# A nanobody against the ribosomal silencing factor RsfS

The surface this nanobody covers on bacterial RsfS spans strands, loops and a helical stretch, mixing aliphatic and aromatic side chains with acidic and other polar groups.

Target sequence: MDSKEKALKTAEFLHDKKAQDIKILELKELTIITDYFVICSAESTTQVKALAEYLQETMQQEGYKLYGIEGFSHAHWVLMDYGDVIVHIFLEETRRYYDLERLWLDAPRIQIEKITSDKSRAVYR

Starting nanobody: DVQLQESGGGLVQAGGSLRLSCAASGSILDFKILGWWRQAPGKEREFVARIIANIHTRLADSVKGRFTISIDSAENTLALQMNRLKPEDTAVYYCFANLNTDYWGQGTQVTVSS

The predicted pose of the binder on its target:
Amino acid sequence: MDSKEKALKTAEFLHDKKAQDIKILELKELTIITDYFVICSAESTTQVKALAEYLQETMQQEGYKLYGIEGFSHAHWVLMDYGDVIVHIFLEETRRYYDLERLWLDAPRIQIEKITSDKSRAVYR
Amino acid sequence: DVQLQESGGGLVQAGGSLRLSCAASGSILDFKILGWWRQAPGKEREFVARIIANIHTRLADSVKGRFTISIDSAENTLALQMNRLKPEDTAVYYCFANLNTDYWGQGTQVTVSS
């Protein structure tokens, strides 16, 4: 399984469920912990929980193993660990506070709008 | 330059407990990712536990329910509490930290006897 394809799939699912400001950070050359962070924002704790539940359901249907989920009940920052992809669903204010993106300014970013546009066209076939 | 130093290893009987500590040059809280890996003789180094931003933890399946990872802010250390130790936990345990790149400690030996 290509870890980039898994990261793109999680971003697609989050976009479908209206997550905001989705970013994919490529960490493969920077840490042994994971290959990608997928980071997004939500406007409320209710939306954070809905995104996490939707992602869990859709990723399970695609056959991806979830190794752990943290922070779901408080829902200011939910972490979903798919091994070579780690997904971060933040309440917007919490995202600005922790600023994970600043720690890896050198990490390559993948364009989200281009990716989701291609997937949308493919789905209509 | 980041330096990591483990302590707390040793010999313990099966069923016993040990607490490993890892001190870092500078503040331990400056690292967003901290963790523990281990390497048994003749095996590859394997994941044990990690913590992100002192909030989100993950433990390897083989140690869930027995090990706990935490940051001790007062002592400025990363800790691994190891309970109900088994002979298969015998390994050199390495402290891990990430700040733009991965850093490793020198390792501390843990030996669990029957």

Numbering is sequential along each chain, with no antibody scheme. All structures, and all verdicts on whether binding rises, falls or holds, are computed rather than measured.

## Asn98Tyr and Asp102Phe

Q: In the binder's CDR3, Asn98 hydrogen-bonds to target Leu30, Thr31 and Trp104, and Asp102 to Thr31 and the Ile32 backbone. What if they become tyrosine and phenylalanine?

A: Computed binding goes down. The nanobody docks differently, with both rings against target Phe37. That packing apparently cannot replace the lost hydrogen bonds.

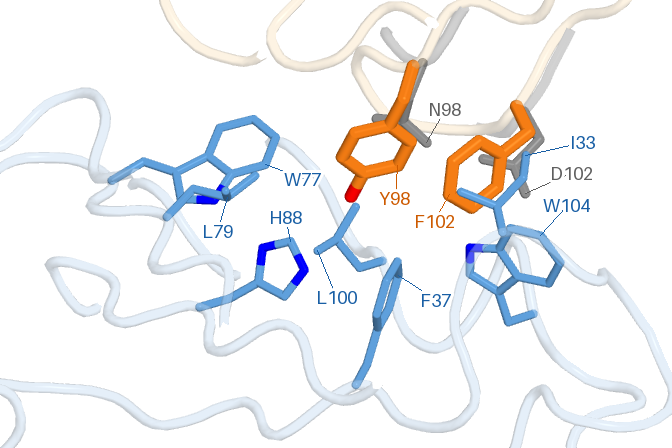
Asn98Tyr and Asp102Phe near target Ile33, Phe37 and Trp104, with the old binder overlaid on the new pose, old side chains gray, new ones orange and target residues blue. The close-ups each come from a single predicted structure, whose polar contacts are dashed; a bond that most other predictions lack is treated as absent in the text.

## Phe96Leu and Leu99Phe

Q: CDR3's Phe96 rests on target Ile32 and Ile33, while Leu99 grazes Leu103. What if they trade side chains?

A: Computed binding drops. Both positions keep their partners, but contacts shift elsewhere, and CDR2 loses some packing on target Trp77 and Tyr98. Neither mutation can be singled out.

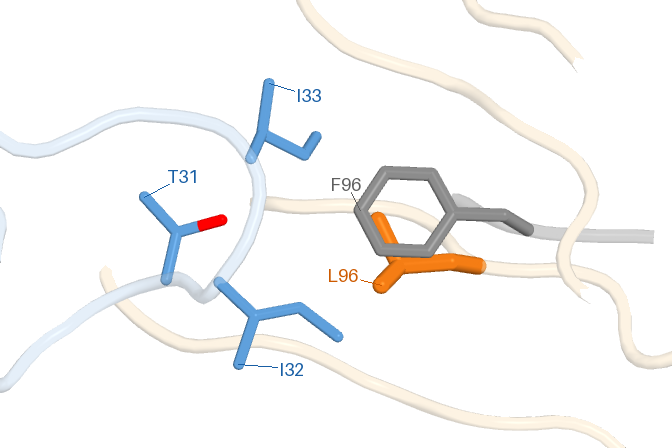
Phe96Leu beside target Thr31, Ile32 and Ile33.

## Asn100Asp and Asp102Thr

Q: Binder Asn100 brushes target Leu30, Leu103 and Trp104, and Asp102 bonds to Thr31 and Ile32. How do aspartate and threonine fare in their places?

A: They lower computed binding. Asp100 finds no stable partner, and Thr102 only skims the loop, so the missing hydrogen bonds are a likely cause.

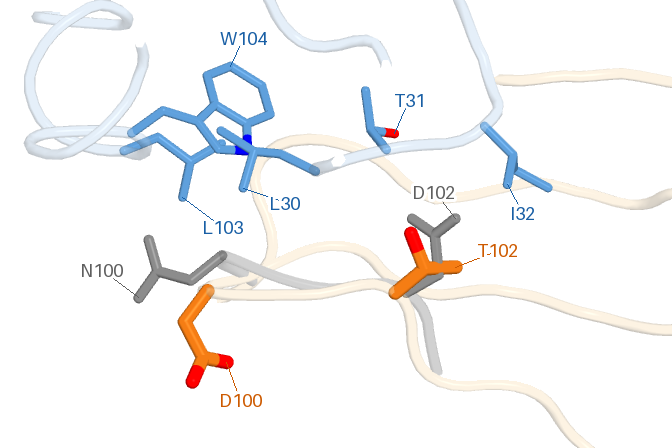
Asn100Asp and Asp102Thr near target Leu30, Thr31 and Ile32.

## Ala53Leu

Q: CDR2's Ala53 sits against target Trp77 and Tyr98. What does the larger leucine do?

A: Computed binding goes down sharply. Leu53 reaches target Trp77, Leu100 and Leu103 but leaves Tyr98. These contacts hardly explain the loss, though the loop may accommodate leucine poorly in this setting.

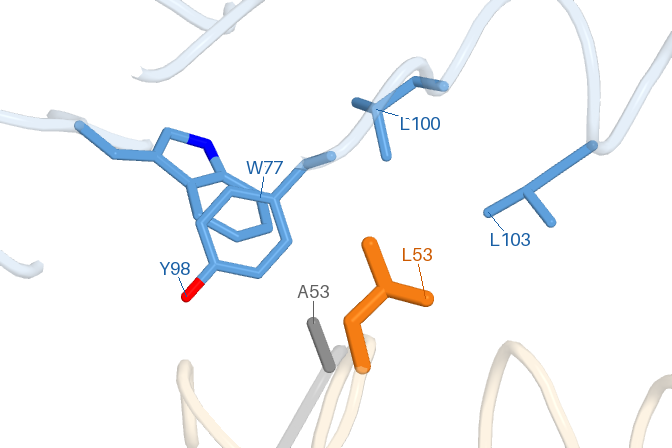
Ala53Leu among target Trp77, Tyr98, Leu100 and Leu103.

## Ile33Met and Asp102Tyr

Q: The binder's Ile33, in CDR1, meets target Ile33 and Trp104, while Asp102 bonds to the Thr31 loop. What follows from methionine and tyrosine here?

A: Computed binding falls steeply, and no reliable placement emerges. Disturbing a hydrophobic contact and a polar anchor together may be too much.

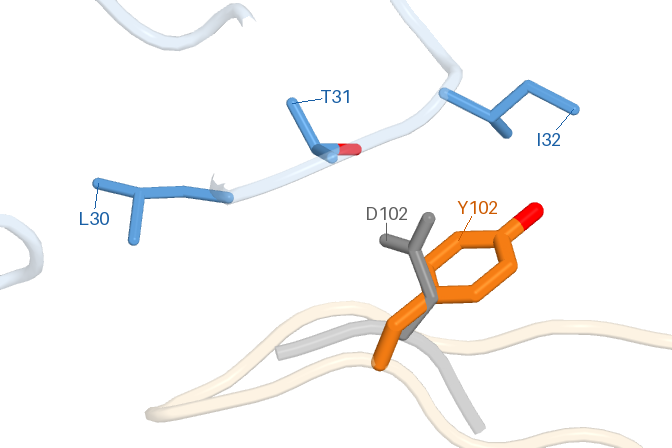
Asp102Tyr near target Leu30, Thr31 and Ile32, overlaid on the earlier pose.

## Asp102Gly

Q: What if glycine alone replaces binder Asp102, the partner of target Thr31 and Ile32?

A: Computed binding plunges, leaving the docking uncertain. This step isolates Asp102, whose carboxylate probably pins CDR3 to the target loop by accepting hydrogen bonds.

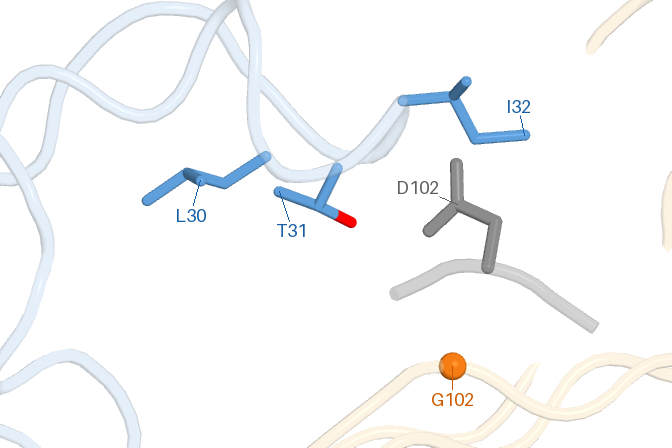
Asp102Gly beside target Leu30, Thr31 and Ile32.

## Arg50Trp

Q: CDR2's Arg50 touches target Ile33 and forms a salt bridge with Asp81. What happens with tryptophan?

A: Computed binding goes up, making this the current lead. Trp50 lies against target Ile33, Leu79 and Ile86, a hydrophobic patch that probably suits an indole better than a charge. Binder Lys32 and Arg58 also gain hydrogen bonds to the target backbone, although Ile52 and Ala53 lose packing on Trp77.

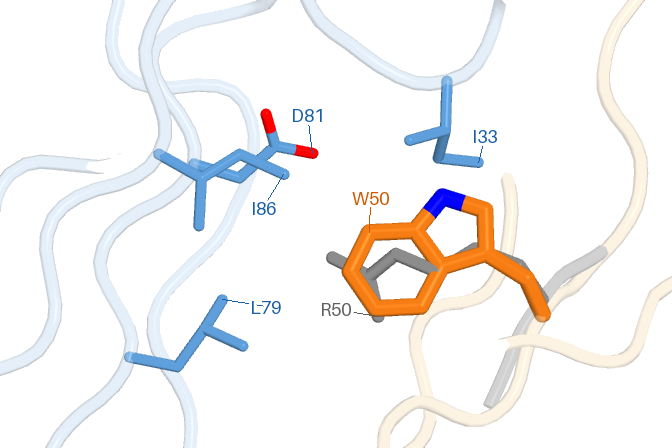
Arg50Trp among target Ile33, Leu79, Asp81 and Ile86.

## Trp50Leu and Phe96Ser

Q: Binder Trp50 covers target Ile33, Leu79 and Ile86, and Phe96 now only grazes Thr31 and Ile32. What about leucine and serine, respectively?

A: The drop in computed binding is large, and the pose cannot be trusted. Shrinking two aromatic residues plausibly removes too much hydrophobic surface.

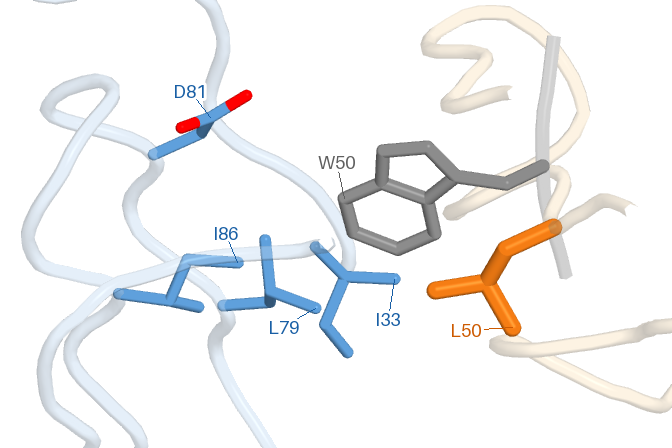
Trp50Leu near target Ile33, Leu79 and Ile86.

## Ile55Trp and His56Tyr

Q: CDR2's Ile55 contacts target Trp77 and Tyr98. His56 lies against Glu70, Trp77 and Leu79, hydrogen-bonding to the Trp77 backbone. How do tryptophan at 55 and tyrosine at 56 compare?

A: Computed binding goes far down. Trp55 loses target Tyr98, and Tyr56 bonds to Asp81 instead of the Trp77 backbone. The larger rings seem to fit this strand poorly.

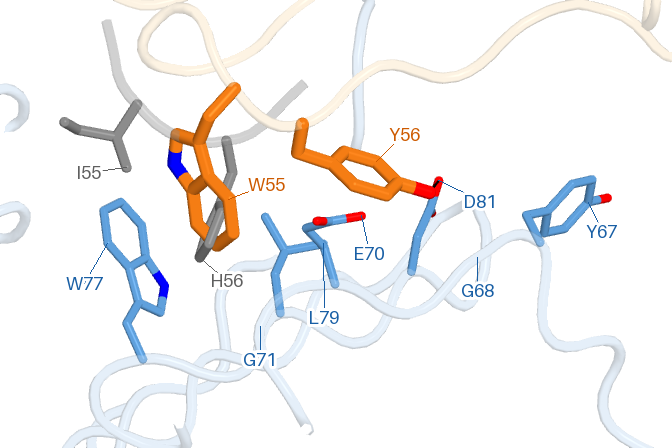
Ile55Trp and His56Tyr near target Glu70, Trp77, Leu79 and Asp81.

## Lys32Pro and Asp102Ser

Q: CDR1's Lys32 leans on target Leu103 and Trp104 and bonds to the Leu103 backbone, while Asp102 holds Thr31 and Ile32. What if they become proline and serine?

A: Computed binding declines heavily, and the pose shifts. Pro32 keeps the packing, but neither replacement keeps the hydrogen bonds, which may explain the decline.

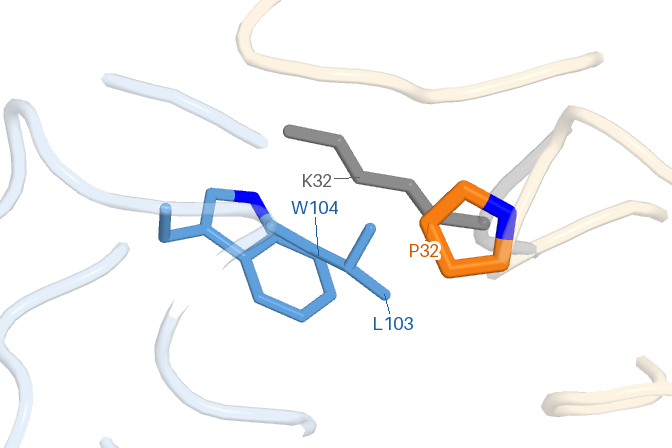
Lys32Pro beside target Leu103 and Trp104.

## Trp50Arg and Thr101Gly

Q: Binder Trp50 sits on target Ile33, Leu79 and Ile86, and Thr101 skims Leu30. What comes of restoring arginine at 50 and placing glycine at 101?

A: Computed binding goes down a long way. Arg50 regains the salt bridge to target Asp81 but gives up the hydrophobic patch, and Gly101 has no lasting contact. This fits the earlier preference for tryptophan, though glycine may contribute.

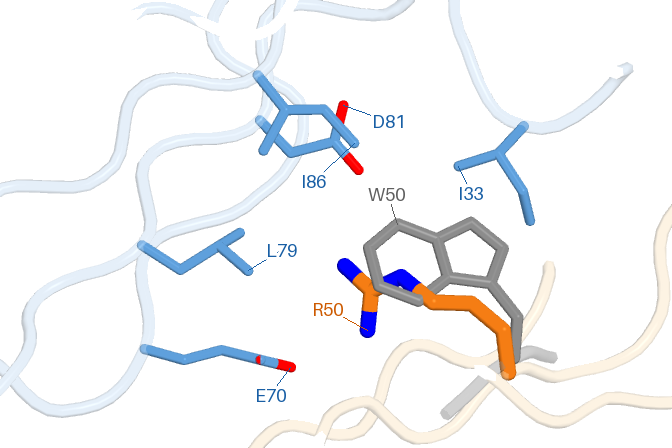
Trp50Arg among target Ile33, Leu79, Asp81 and Ile86.

## Ile52Leu and Thr57Ile

Q: In CDR2, Ile52 contacts target Trp104, and Thr57 brushes Glu70. What do leucine at 52 and isoleucine at 57 bring?

A: Computed binding rises, and the current lead takes on both mutations. Leu52 adds target Phe37, Ile57 stays peripheral, and binder Arg58 gains a salt bridge to Glu70. The loop may be better seated, but the credit cannot be divided.

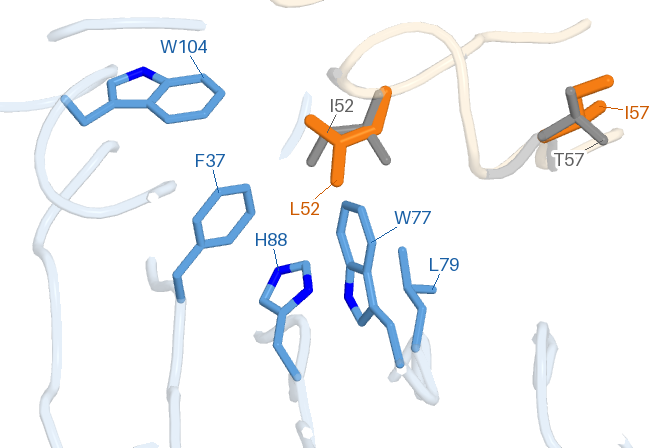
Ile52Leu and Thr57Ile, with target Phe37, Trp77 and Trp104.

## Ala53Leu and Asn54Gly

Q: Binder Ala53 now only grazes target Trp77 and Leu100, and Asn54 has no regular partner. What if they become leucine and glycine?

A: Up goes computed binding, and both mutations join the current lead. Leu53 nestles against target Trp77, Tyr98 and Leu103, while Leu52 trades Phe37 for Trp77. Leucine at 53 was costly before, so context seems to matter: Gly54, itself without steady contact, may let the loop adjust, or the intervening mutations may make room.

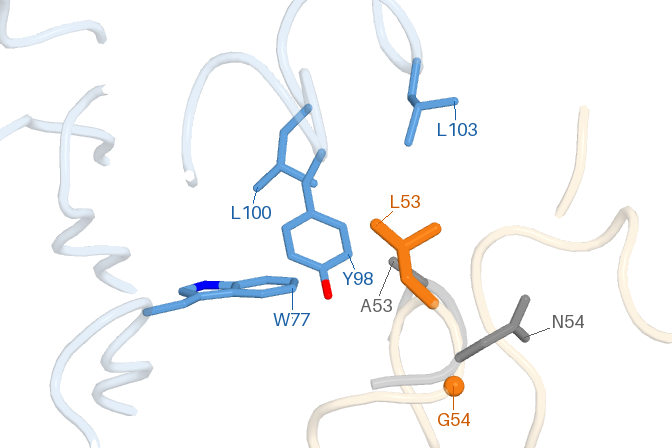
Ala53Leu and Asn54Gly near target Trp77, Tyr98 and Leu103.

## Ile55Phe and Asp102Thr

Q: Binder Ile55 touches target Trp77 and Tyr98, and Asp102 bonds to Thr31 and Ile32. How do phenylalanine and threonine perform there?

A: Computed binding is much lower. Phe55 leaves target Tyr98 for Glu70 and Leu79, Thr102 lacks the hydrogen bonds, and binder Trp50 loses Leu79 and Ile86. Either mutation could be responsible.

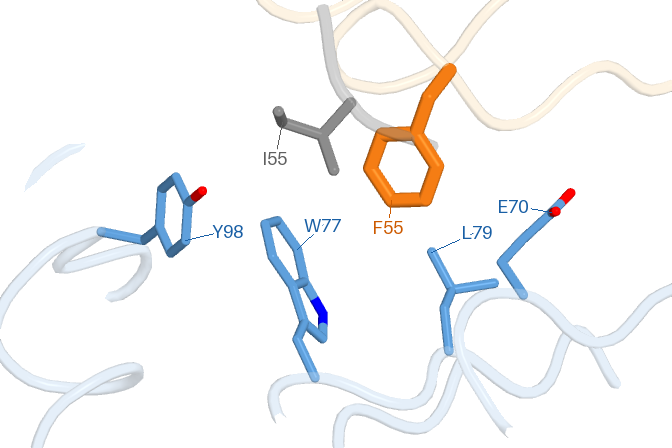
Ile55Phe near target Glu70, Trp77, Leu79 and Tyr98.

## Leu52Ile and His56Phe

Q: Binder Leu52 contacts target Trp77 and Trp104, and His56 bonds to the Trp77 backbone. What changes with isoleucine and phenylalanine?

A: Computed binding sinks substantially. Ile52 loses both tryptophans, while Phe56 packs as histidine did but has no ring nitrogen for hydrogen bonding. Both losses probably count.

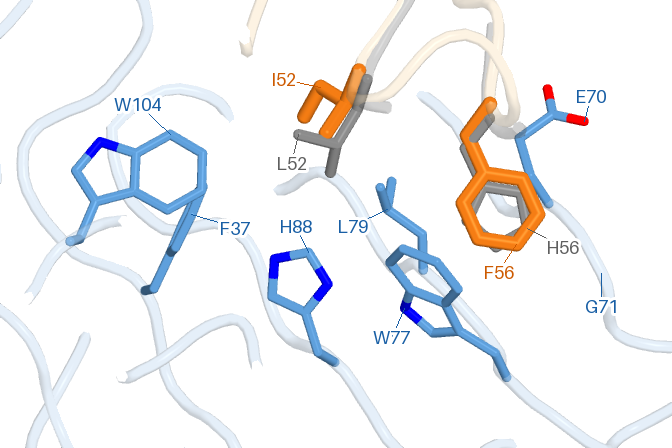
Leu52Ile and His56Phe near target Glu70, Trp77, Leu79 and Trp104.

## Ile33Pro and Leu52Lys

Q: The binder's Ile33 meets target Ile33 and Trp104, and Leu52 meets Trp77 and Trp104. What about proline at 33 and lysine at 52?

A: Computed binding goes down severely, with no dependable pose. Proline may distort CDR1, and lysine would bring a charge into hydrophobic surroundings.

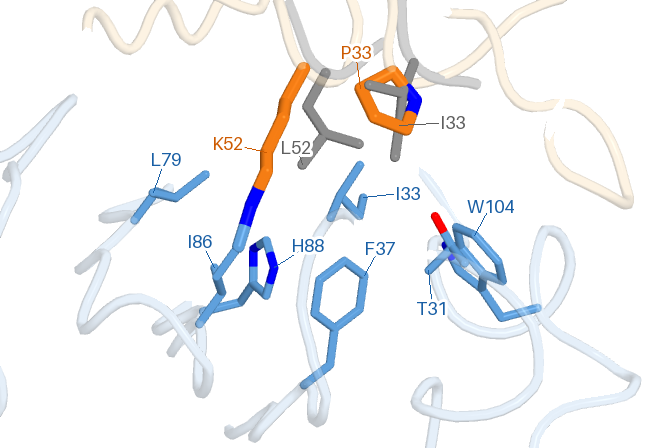
Ile33Pro and Leu52Lys near target Ile33, Phe37 and Trp104.

## Arg50Trp, Ile52Leu, Ala53Leu, Asn54Gly and Thr57Ile

The best design carries these five CDR2 mutations. Its computed binding is far above the starting nanobody's, and its interface is predicted with confidence.

Final nanobody: DVQLQESGGGLVQAGGSLRLSCAASGSILDFKILGWWRQAPGKEREFVAWILLGIHIRLADSVKGRFTISIDSAENTLALQMNRLKPEDTAVYYCFANLNTDYWGQGTQVTVSS

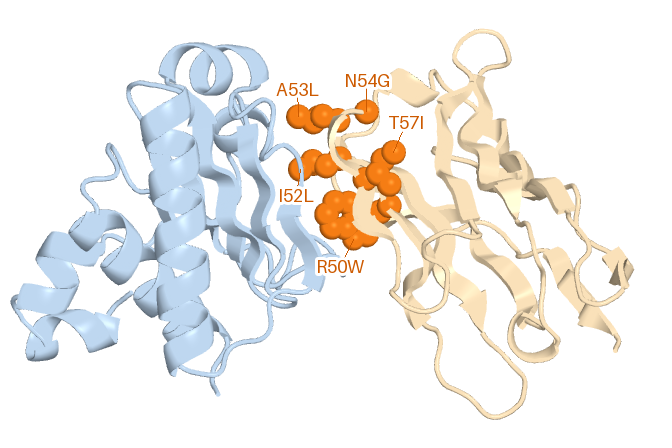
The final complex, with RsfS pale blue, the nanobody pale orange and mutated side chains as orange spheres.

The predictions favor a hydrophobic center on the binder: tryptophan at 50 over target Leu79 and Ile86, and aliphatic residues at 52, 53 and 55 around target Trp77, with Leu53 accompanied by Gly54. Binder Ile33, Trp37, Phe96 and Trp104 cover the target's Ile32 and Ile33.

They also favor keeping the binder's polar anchors: Asp102 for target Thr31 and Ile32, His56 for the Trp77 backbone, Lys32 for the Leu103 backbone, and Arg58 for Glu70 and Asp81.

Above all, they argue against replacing binder Asp102. Aromatics at 55, tyrosine or phenylalanine at 56, prolines in CDR1 and lysine at 52 also look unfavorable, though each appears only alongside another mutation.